Q: The target is the formate dehydrogenase accessory sulfurtransferase FdhD from Burkholderiales, possibly just one domain of it: MDSLAYFGEERACDVEERPAPPAQVFEAAALQRAMLDMAARQQLHGLTGAVHAAGWADSDGKLLCVREDVGRHNALDKLVGALARASIPRDGFAVVTSRASYEMVLKAARAGSPLLAAISAPTALAIQMADAAGLTLAGFVRGGKHVVYSGPQRLQCRGQV

The starting nanobody, numbered sequentially along its chain, is: QVQLVESGGGLVQAGGTLKLSCAASGSISSIAVMAWYRQAPGKQRELVASILSAGVTIYADSVKGRFTISKDNAENTLYLRMNSLKPEDTAVYYCKAFRILDGEAYHYWGQGTQVTVSS

Predicted structure:
């Protein structure tokens, strides 16, 4: 068992970032950029608090696709469907504005995502699923900070690992 | 409730090929993930490859492109085909199943099979 799944490590990253390494290792700043962009899009469209969003970001954290739904699992299902229909590169990662459940971890993996970034804490079962599947799971992605629950090798901070 | 039995390990020269098998039996219908792990002497057990119930595969970077995980659902058997073997692949290889039933997680391990790659 990956003990990091239960104790998570909070990190803050420097804004002076080098270009991201190849797609299998992501910069923590990319997660922050994607989450901020997604939140800003929801605020501009008046869809706050009552609607969940799921997004696909490239390795730099640029959102390429966003879907929304009142149900968090449905938002992610919509995203997976959109990615299947579009020729969007799959070397990015999934971002959600909700708590990650084990089903959401599984759906992110089905979308080809090596990493799932969530704004809040995942469930205990989500952490165990991510660990068992070898998926990187990050929570509390906001305000320049995050907590890594599994797969720390796919996520790095500048000057920290 | 889930039993996992590995086979196919052995001694092989560098550059060689092996195929590991893991026969699963018991209460297998709710298995969400099956995986191969390995543990070299003096090292922590590490994930090698996993396959999810929907058929999605995930590989450790050190084996990507050389190893292939697959599952025969009719025989309930997990496979790991290992090509281009290196001395660094020497380890005991373990089969793992992760099962979710009624919101509870269950972890099952096989006893392991030794793989030794000589230079």
């Amino acid at each position: 068992m990956d003990s990091l799944a239960y104790f998570g490590e909070e990190r803050a990253c420097d804004v002076e970032e080098r270009p991201a390494p190849p797609a299998q290792v992501f910069e923590a700043a990319a997660l922050q950029r994607a989450m901020l962009d997604m939140a800003a899009r929801q605020q501009l469209h008046g869809l706050t608090g009552a609607v969940h969003a799921a997004g696909w970001a490239d390795s730099d954290g640029k959102l390429l696709c966003v879907r929304e739904d009142v149900g968090r699992h449905n938002a992610l299902d919509k995203l997976v469907g959109a990615l299947a229909r579009a020729s969007i590169p799959r070397d990015g990662f999934a971002v959600v504005t909700s708590r990650a459940s084990y089903e959401m971890v599984l759906k992110a993996a089905r979308a080809g995502s090596p990493l799932l970034a969530a704004i809040s804490a995942p469930t205990a079962l989500a952490i165990q699923m991510a660990d068992a599947a070898g998926l990187t799971l990050a929570g509390f992605v906001r305000g320049g900070k995050h907590v890594v629950y599994s797969g720390p090798q796919r996520l790095q901070c500048r000057g920290q690992v | 409730q889930v039993q996992l039995v590995e086979s196919g390990g052995g001694l092989v020269q560098a550059g060689g090929t092996l195929k590991l098998s893991c026969a699963a039996s018991g209460s297998i219908s709710s298995i969400a993930v099956m995986a191969w792990y390995r543990q070299a002497p003096g090292k922590q057990r590490e994930l090698v490859a996993s396959i999810l119930s929907a058929g999605v595969t995930i590989y450790a970077d050190s084996v990507k492109g050389r190893f292939t995980i697959s599952k025969d659902n009719a025989e309930n058997t997990l496979y790991l085909r290992m090509n281009s073997l290196k001395p660094e692949d020497t380890a005991v290889y373990y089969c793992k199943a992760f099962r979710i039933l009624d919101g509870e997680a269950y972890h099952y391990w096989g006893q392991g099979t030794q793989v030794t790659v000589s230079s």

A: All structures and binding outcomes here are computed predictions, not measurements.

Q: The first trial is Val56→Tyr in the nanobody's CDR2, where valine rests against target Ala109 and Arg110. What happens?

A: It is computed to be strongly unfavorable, with no reliable binding arrangement. The aromatic ring may be too large to lie against this helix.

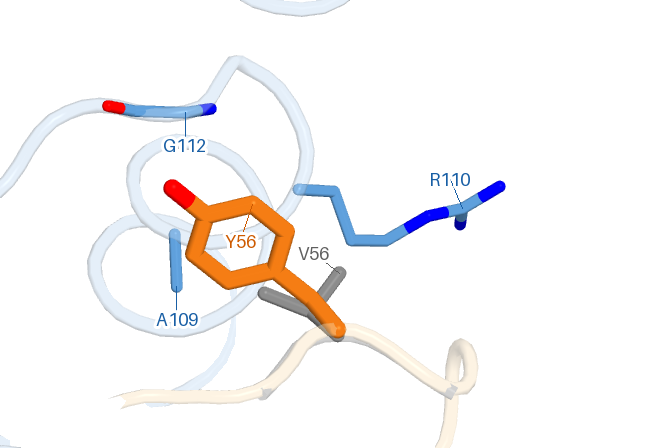
Val56→Tyr overlaid on the earlier pose near Ala109 and Arg110, with the old side chain gray, the new one orange and target residues blue. In every panel, a dashed line is a polar contact in that particular model; the description keeps to bonds found in a majority of the models.

Q: What about Ile58→Thr + Ile100→Leu? Ile58 in CDR2 contacts target Ala133, and Ile100 in CDR3 meets target Tyr102 and Leu125.

A: The pair is computed to be highly unfavorable, and placement becomes uncertain. Reduced hydrophobic surface at 58 or altered branching at 100 could be responsible.

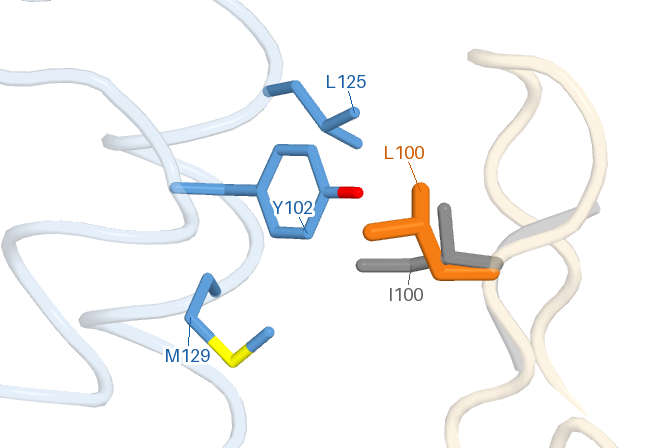
Ile100→Leu on the earlier pose, beside target Tyr102, Leu125 and Met129.

Q: Tyr59 in CDR2 only grazes target Arg154. How does Tyr59→Gln fare?

A: It is computed to be very unfavorable, leaving no dependable pose. So faint a contact does not explain that.

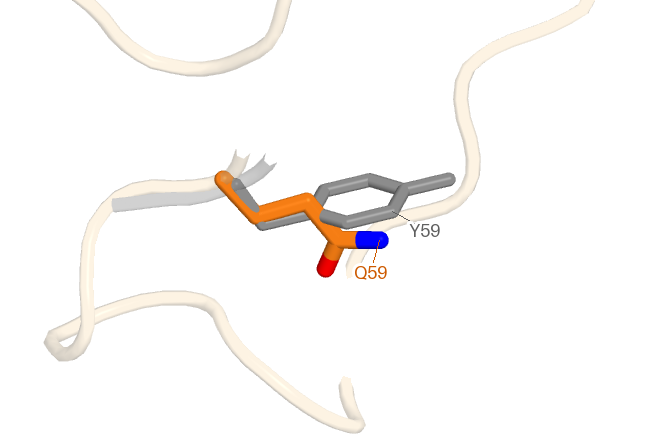
Tyr59→Gln on the earlier pose, with no target residue close enough to draw.

Q: And Ile58→Val + Ala105→Gln? Ile58 lies against target Ala133, while Ala105 in CDR3 brushes target Leu125 and Gln128.

A: Together they are computed to be strongly unfavorable, with no credible complex. Either shortening 58 or enlarging 105 might spoil the fit.

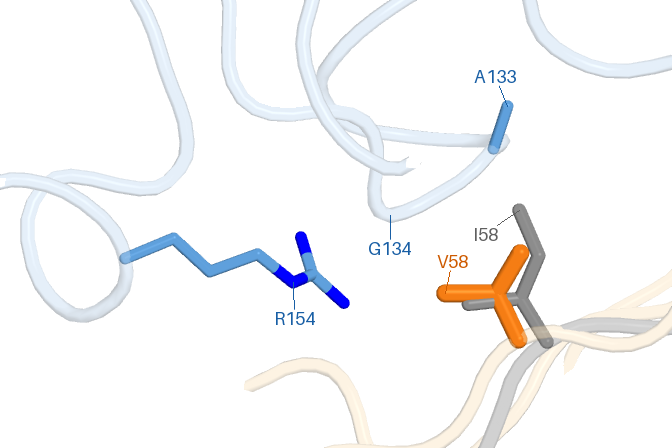
Ile58→Val near target Ala133, Gly134 and Arg154.

Q: What does Ala105→Leu do alone, at that light contact with target Leu125 and Gln128?

A: This is computed to be highly unfavorable, and the nanobody finds no clear position. There may be room only for a small side chain.

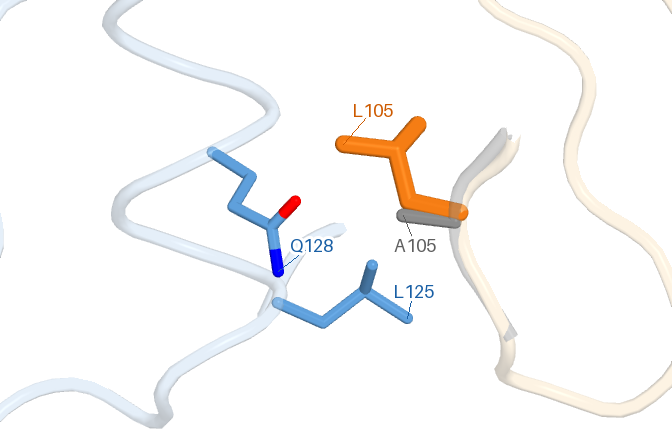
Ala105→Leu on the earlier pose, beside target Leu125 and Gln128.

Q: How about Ile58→Glu, where isoleucine covers target Ala133?

A: The replacement is computed to be very unfavorable, without a trustworthy pose. Burying a charge against alanine's methyl group is probably costly.

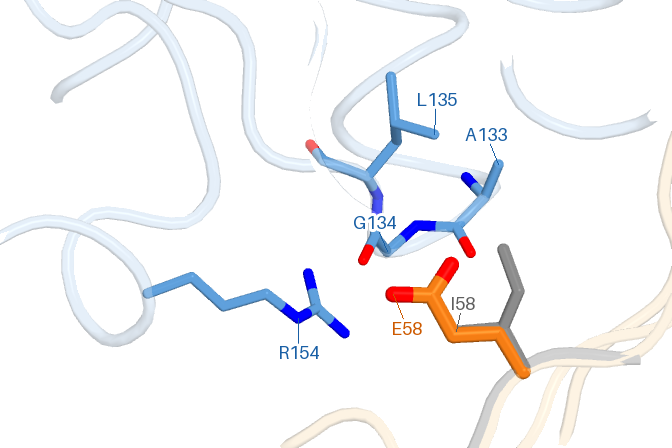
Ile58→Glu on the earlier pose, near target Ala133, Leu135 and Arg154.

Q: Next is Val56→Phe + Tyr59→Trp. The valine contacts target Ala109 and Arg110, and the tyrosine skims target Arg154.

A: The combination is computed to be strongly unfavorable, with placement unresolved. Crowding at 56 would fit the earlier tyrosine result, but the tryptophan could also contribute. The starting design remains the current lead.

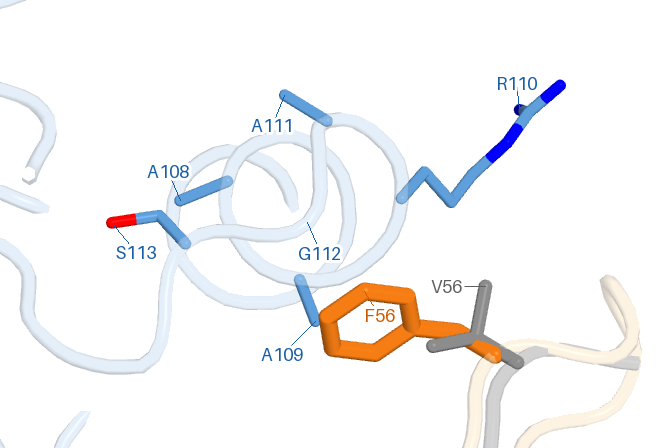
Val56→Phe on the earlier pose, near target Ala109, Arg110 and Gly112.

Q: Asp102 in the nanobody's CDR3 has no lasting contact with the target. What follows from Asp102→Ser?

A: It is computed to be highly unfavorable, with no settled pose. The contacts offer no explanation, though aspartate might help shape the loop.

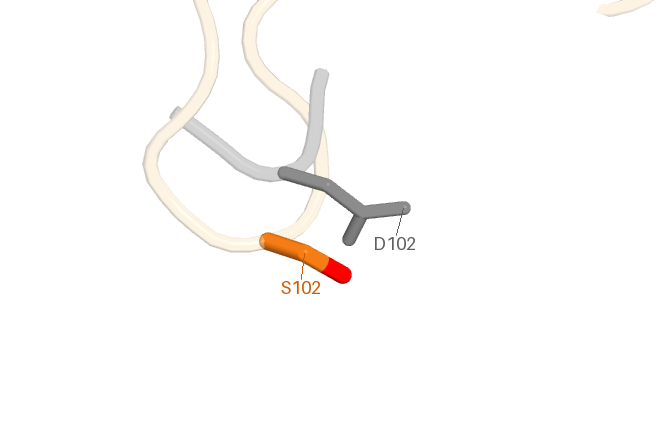
Asp102→Ser, with no target residue near enough to show.

Q: Phe98 in CDR3 lies across target Gln128, Met129 and Ala132. What of Phe98→Pro?

A: Proline is computed to be very unfavorable, giving no reliable complex. It probably cannot span that helical surface, and it may distort the start of the loop.

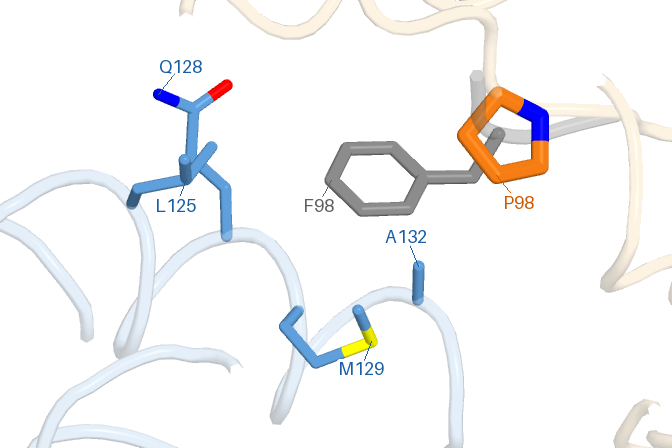
Phe98→Pro on the earlier pose, facing target Gln128, Met129 and Ala132.

Q: How does Ser53→Asp turn out? This CDR2 serine brushes target Leu106.

A: It is computed to be favorable and becomes the current lead. Asp53 lightly touches target Leu106 and Arg110, while the nanobody's Ile58 gains target Leu135 and Val56 loses target Ala109. Attraction to the arginine may help, although no salt bridge is evident.

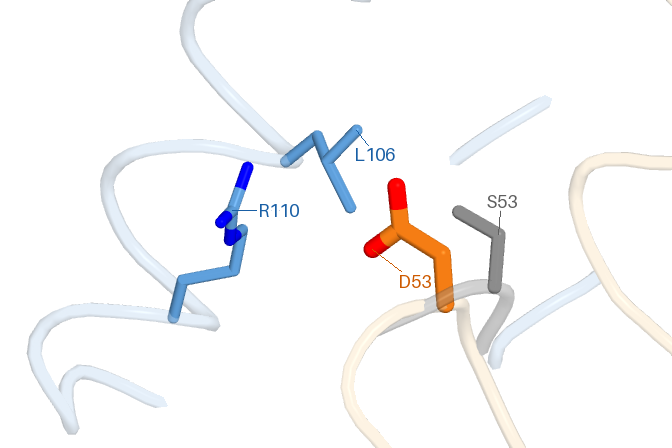
Ser53→Asp near target Leu106 and Arg110, with the old binder overlaid on the new pose.

Q: With Asp53 in place, what about Ala54→Asn? The CDR2 alanine just reaches target Arg110.

A: That is computed to be unfavorable. Asn54 rests against Arg110 and hydrogen-bonds to its backbone. The nanobody's Leu52, however, trades target Leu106 and Ala133 for Ala109 and Arg110, and Ile58 loses target Leu135. The lost hydrophobic contacts seem to outweigh the new bond.

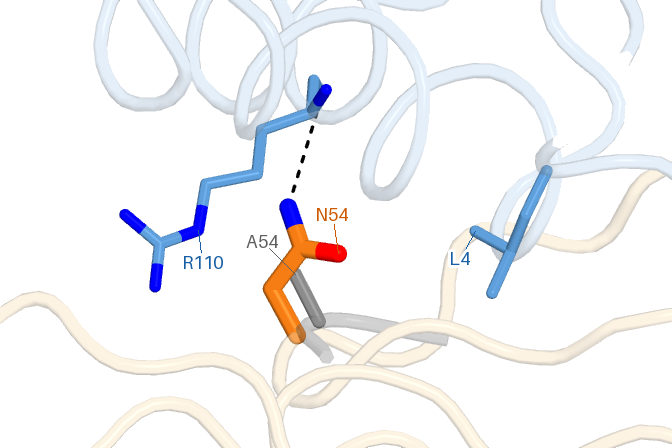
Ala54→Asn near target Leu4 and Arg110.

Q: Ser50 in CDR2 touches target Ala133 and hydrogen-bonds to its backbone. What does Ser50→Phe do?

A: It is computed to be strongly unfavorable, with no convincing placement. Phenylalanine lacks the bonding hydroxyl and is probably too bulky for so close an approach.

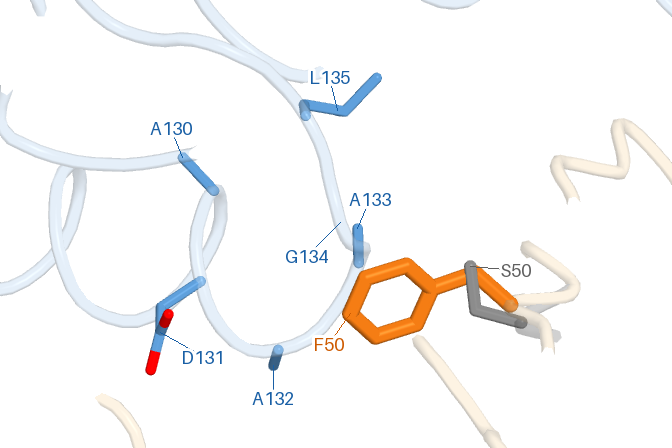
Ser50→Phe on the earlier pose, near target Ala132, Ala133 and Gly134.

Q: In the current lead, Leu52 in CDR2 nestles among target Leu106, Met129 and Ala133. And Leu52→Val?

A: The change is computed to be highly unfavorable. Valine keeps Leu106 and Ala133 but loses Met129, suggesting it is too short to fill this hydrophobic space.

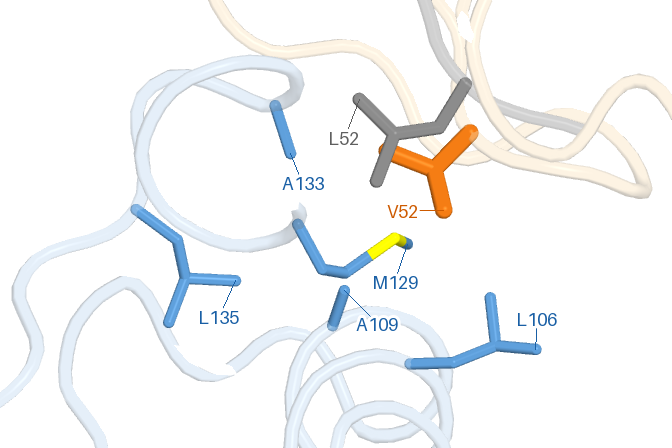
Leu52→Val among target Leu106, Met129 and Ala133.

Q: What about Leu52→Tyr, in place of the same leucine between target Leu106, Met129 and Ala133?

A: Tyrosine is computed to be very unfavorable too, and the pose becomes uncertain. Taken with valine, this suggests a space suited to leucine's size and shape.

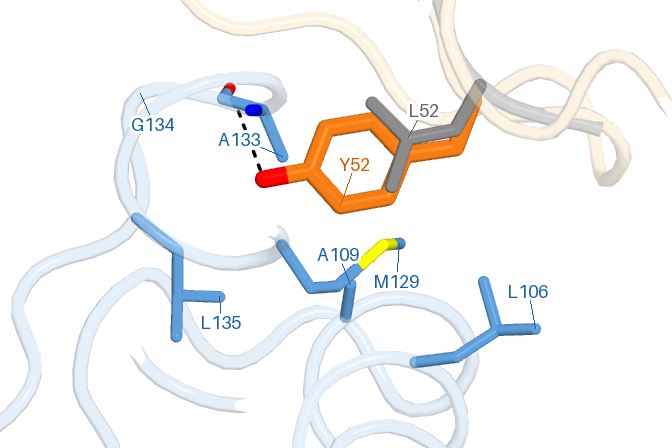
Leu52→Tyr near target Leu106, Met129 and Ala133.

Q: Now consider Ala32→Leu + Asp53→Pro. Ala32 in CDR1 grazes target Met129, and Asp53 brushes target Leu106 and Arg110.

A: The pair is computed to be favorable and is carried forward as the current lead. Leu32 meets target Tyr102, Pro53 lightly touches target Leu106, and Val56 regains target Ala109. Leucine may add hydrophobic contact and proline may stiffen CDR2, but their contributions cannot be separated. A negative charge at 53 appears dispensable.

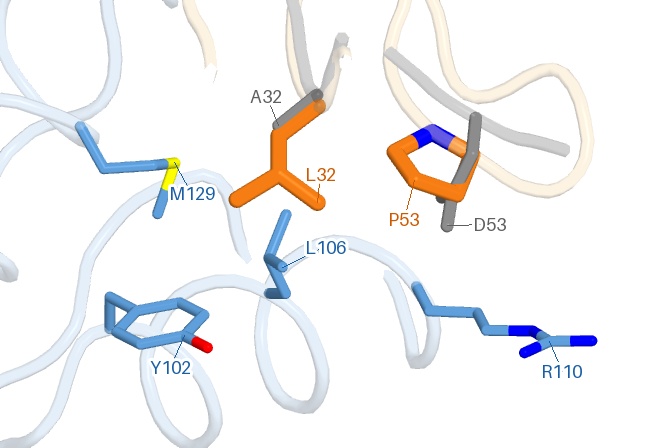
Ala32→Leu + Asp53→Pro near target Tyr102, Leu106, Arg110 and Met129.

Q: How does Phe98→Leu compare, given phenylalanine's contacts with target Gln128, Met129 and Ala132?

A: It is computed to be about neutral, so the current lead keeps phenylalanine. Leucine retains Met129 and Ala132 while losing Gln128. Unlike proline, it seems to supply enough hydrophobic reach without an aromatic ring.

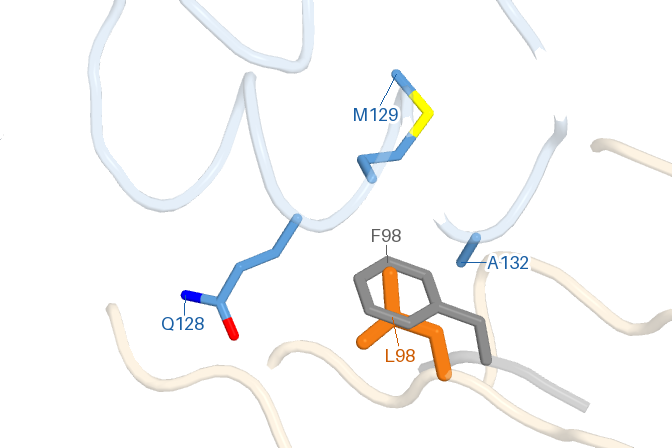
Phe98→Leu beside target Gln128, Met129 and Ala132.

Q: And Ala54→Asn + Val56→Thr? Ala54 skims target Arg110, and Val56 sits against target Ala109 and Arg110.

A: This pairing is computed to be unfavorable. The pose shifts, with Asn54 against Arg110 and Thr56 only brushing valine's former partners. The nanobody's Leu32 gains target Met129, Leu52 exchanges target Ala133 for Ala109, and Ile58 loses target Leu135. These losses resemble those with Asn54 alone, so threonine's share is unclear.

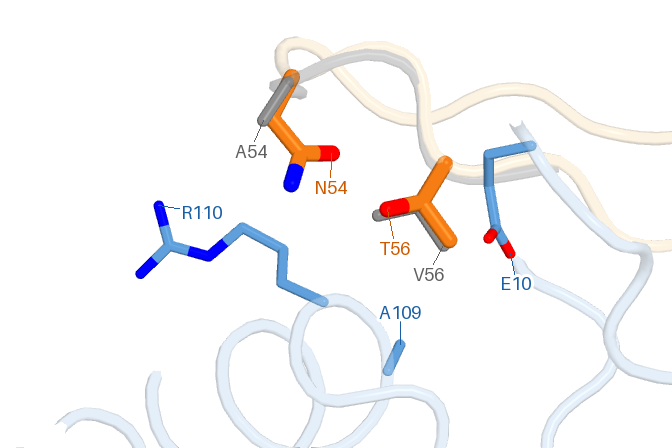
Ala54→Asn + Val56→Thr near target Glu10, Ala109 and Arg110, with the old binder overlaid on the new pose.

Q: Ala35 in CDR1 makes faint contact with target Ala132. What happens with Ala35→Tyr?

A: It is computed to be strongly unfavorable. Tyr35 contacts Ala132 and hydrogen-bonds to its backbone, but the nanobody shifts. Leu32 gains target Met129 and Leu52 gains target Ala109, while Val33 and Ser50 lose target Ala133, including the serine's hydrogen bond. The ring probably wedges that region apart.

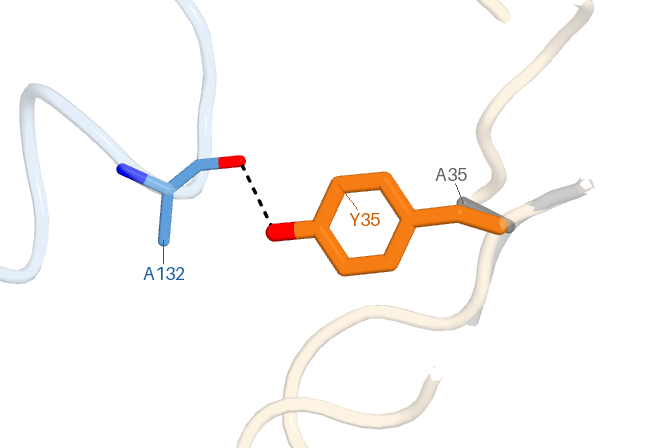
Ala35→Tyr beside target Ala132, with the old binder overlaid on the new pose.

Q: Which design is best overall?

A: The one carrying Ala32→Leu + Ser53→Pro relative to the start, with proline reached by way of aspartate. It is computed to be far more favorable than the starting nanobody, and its interface is predicted with confidence.

Its sequence is: QVQLVESGGGLVQAGGTLKLSCAASGSISSILVMAWYRQAPGKQRELVASILPAGVTIYADSVKGRFTISKDNAENTLYLRMNSLKPEDTAVYYCKAFRILDGEAYHYWGQGTQVTVSS

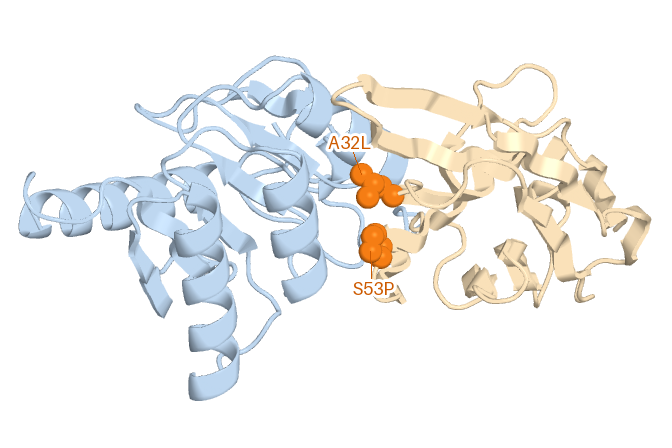
The final complex, with the target pale blue, the nanobody pale orange and side chains that differ from the start as orange spheres.

Q: What does this target want from a binder?

A: The predictions favor closely fitted hydrophobic side chains over a mostly helical surface. In CDR2, Leu52 meets target Leu106 and Ala133, Val56 meets Ala109 and Arg110, and Ile58 meets Leu135. Phenylalanine or leucine at 98 covers target Met129 and Ala132, with the nanobody's Val33 nearby on Met129 and Ala133. Leu32 and Ile100 both contact target Tyr102, and Ile100 also reaches Leu125. Proline at 53 is favored in combination with Leu32.

Polar groups complete the modelled interface. The nanobody's Ser50, Tyr37 and Asp61 hydrogen-bond to the backbones of target Ala133, Ala132 and Ala23, respectively, and His107 bonds to target Gln128. Of these, only Ser50 is tested by replacement.

The predictions favor keeping nanobody positions 35, 50, 54 and 105 small, and retaining Tyr59 and Asp102 despite their scant contact. They disfavor aromatic rings at 52 and 56, valine at 52, glutamate at 58, proline at 98, and new hydrogen bonds that come at the cost of the fit around target Ala133.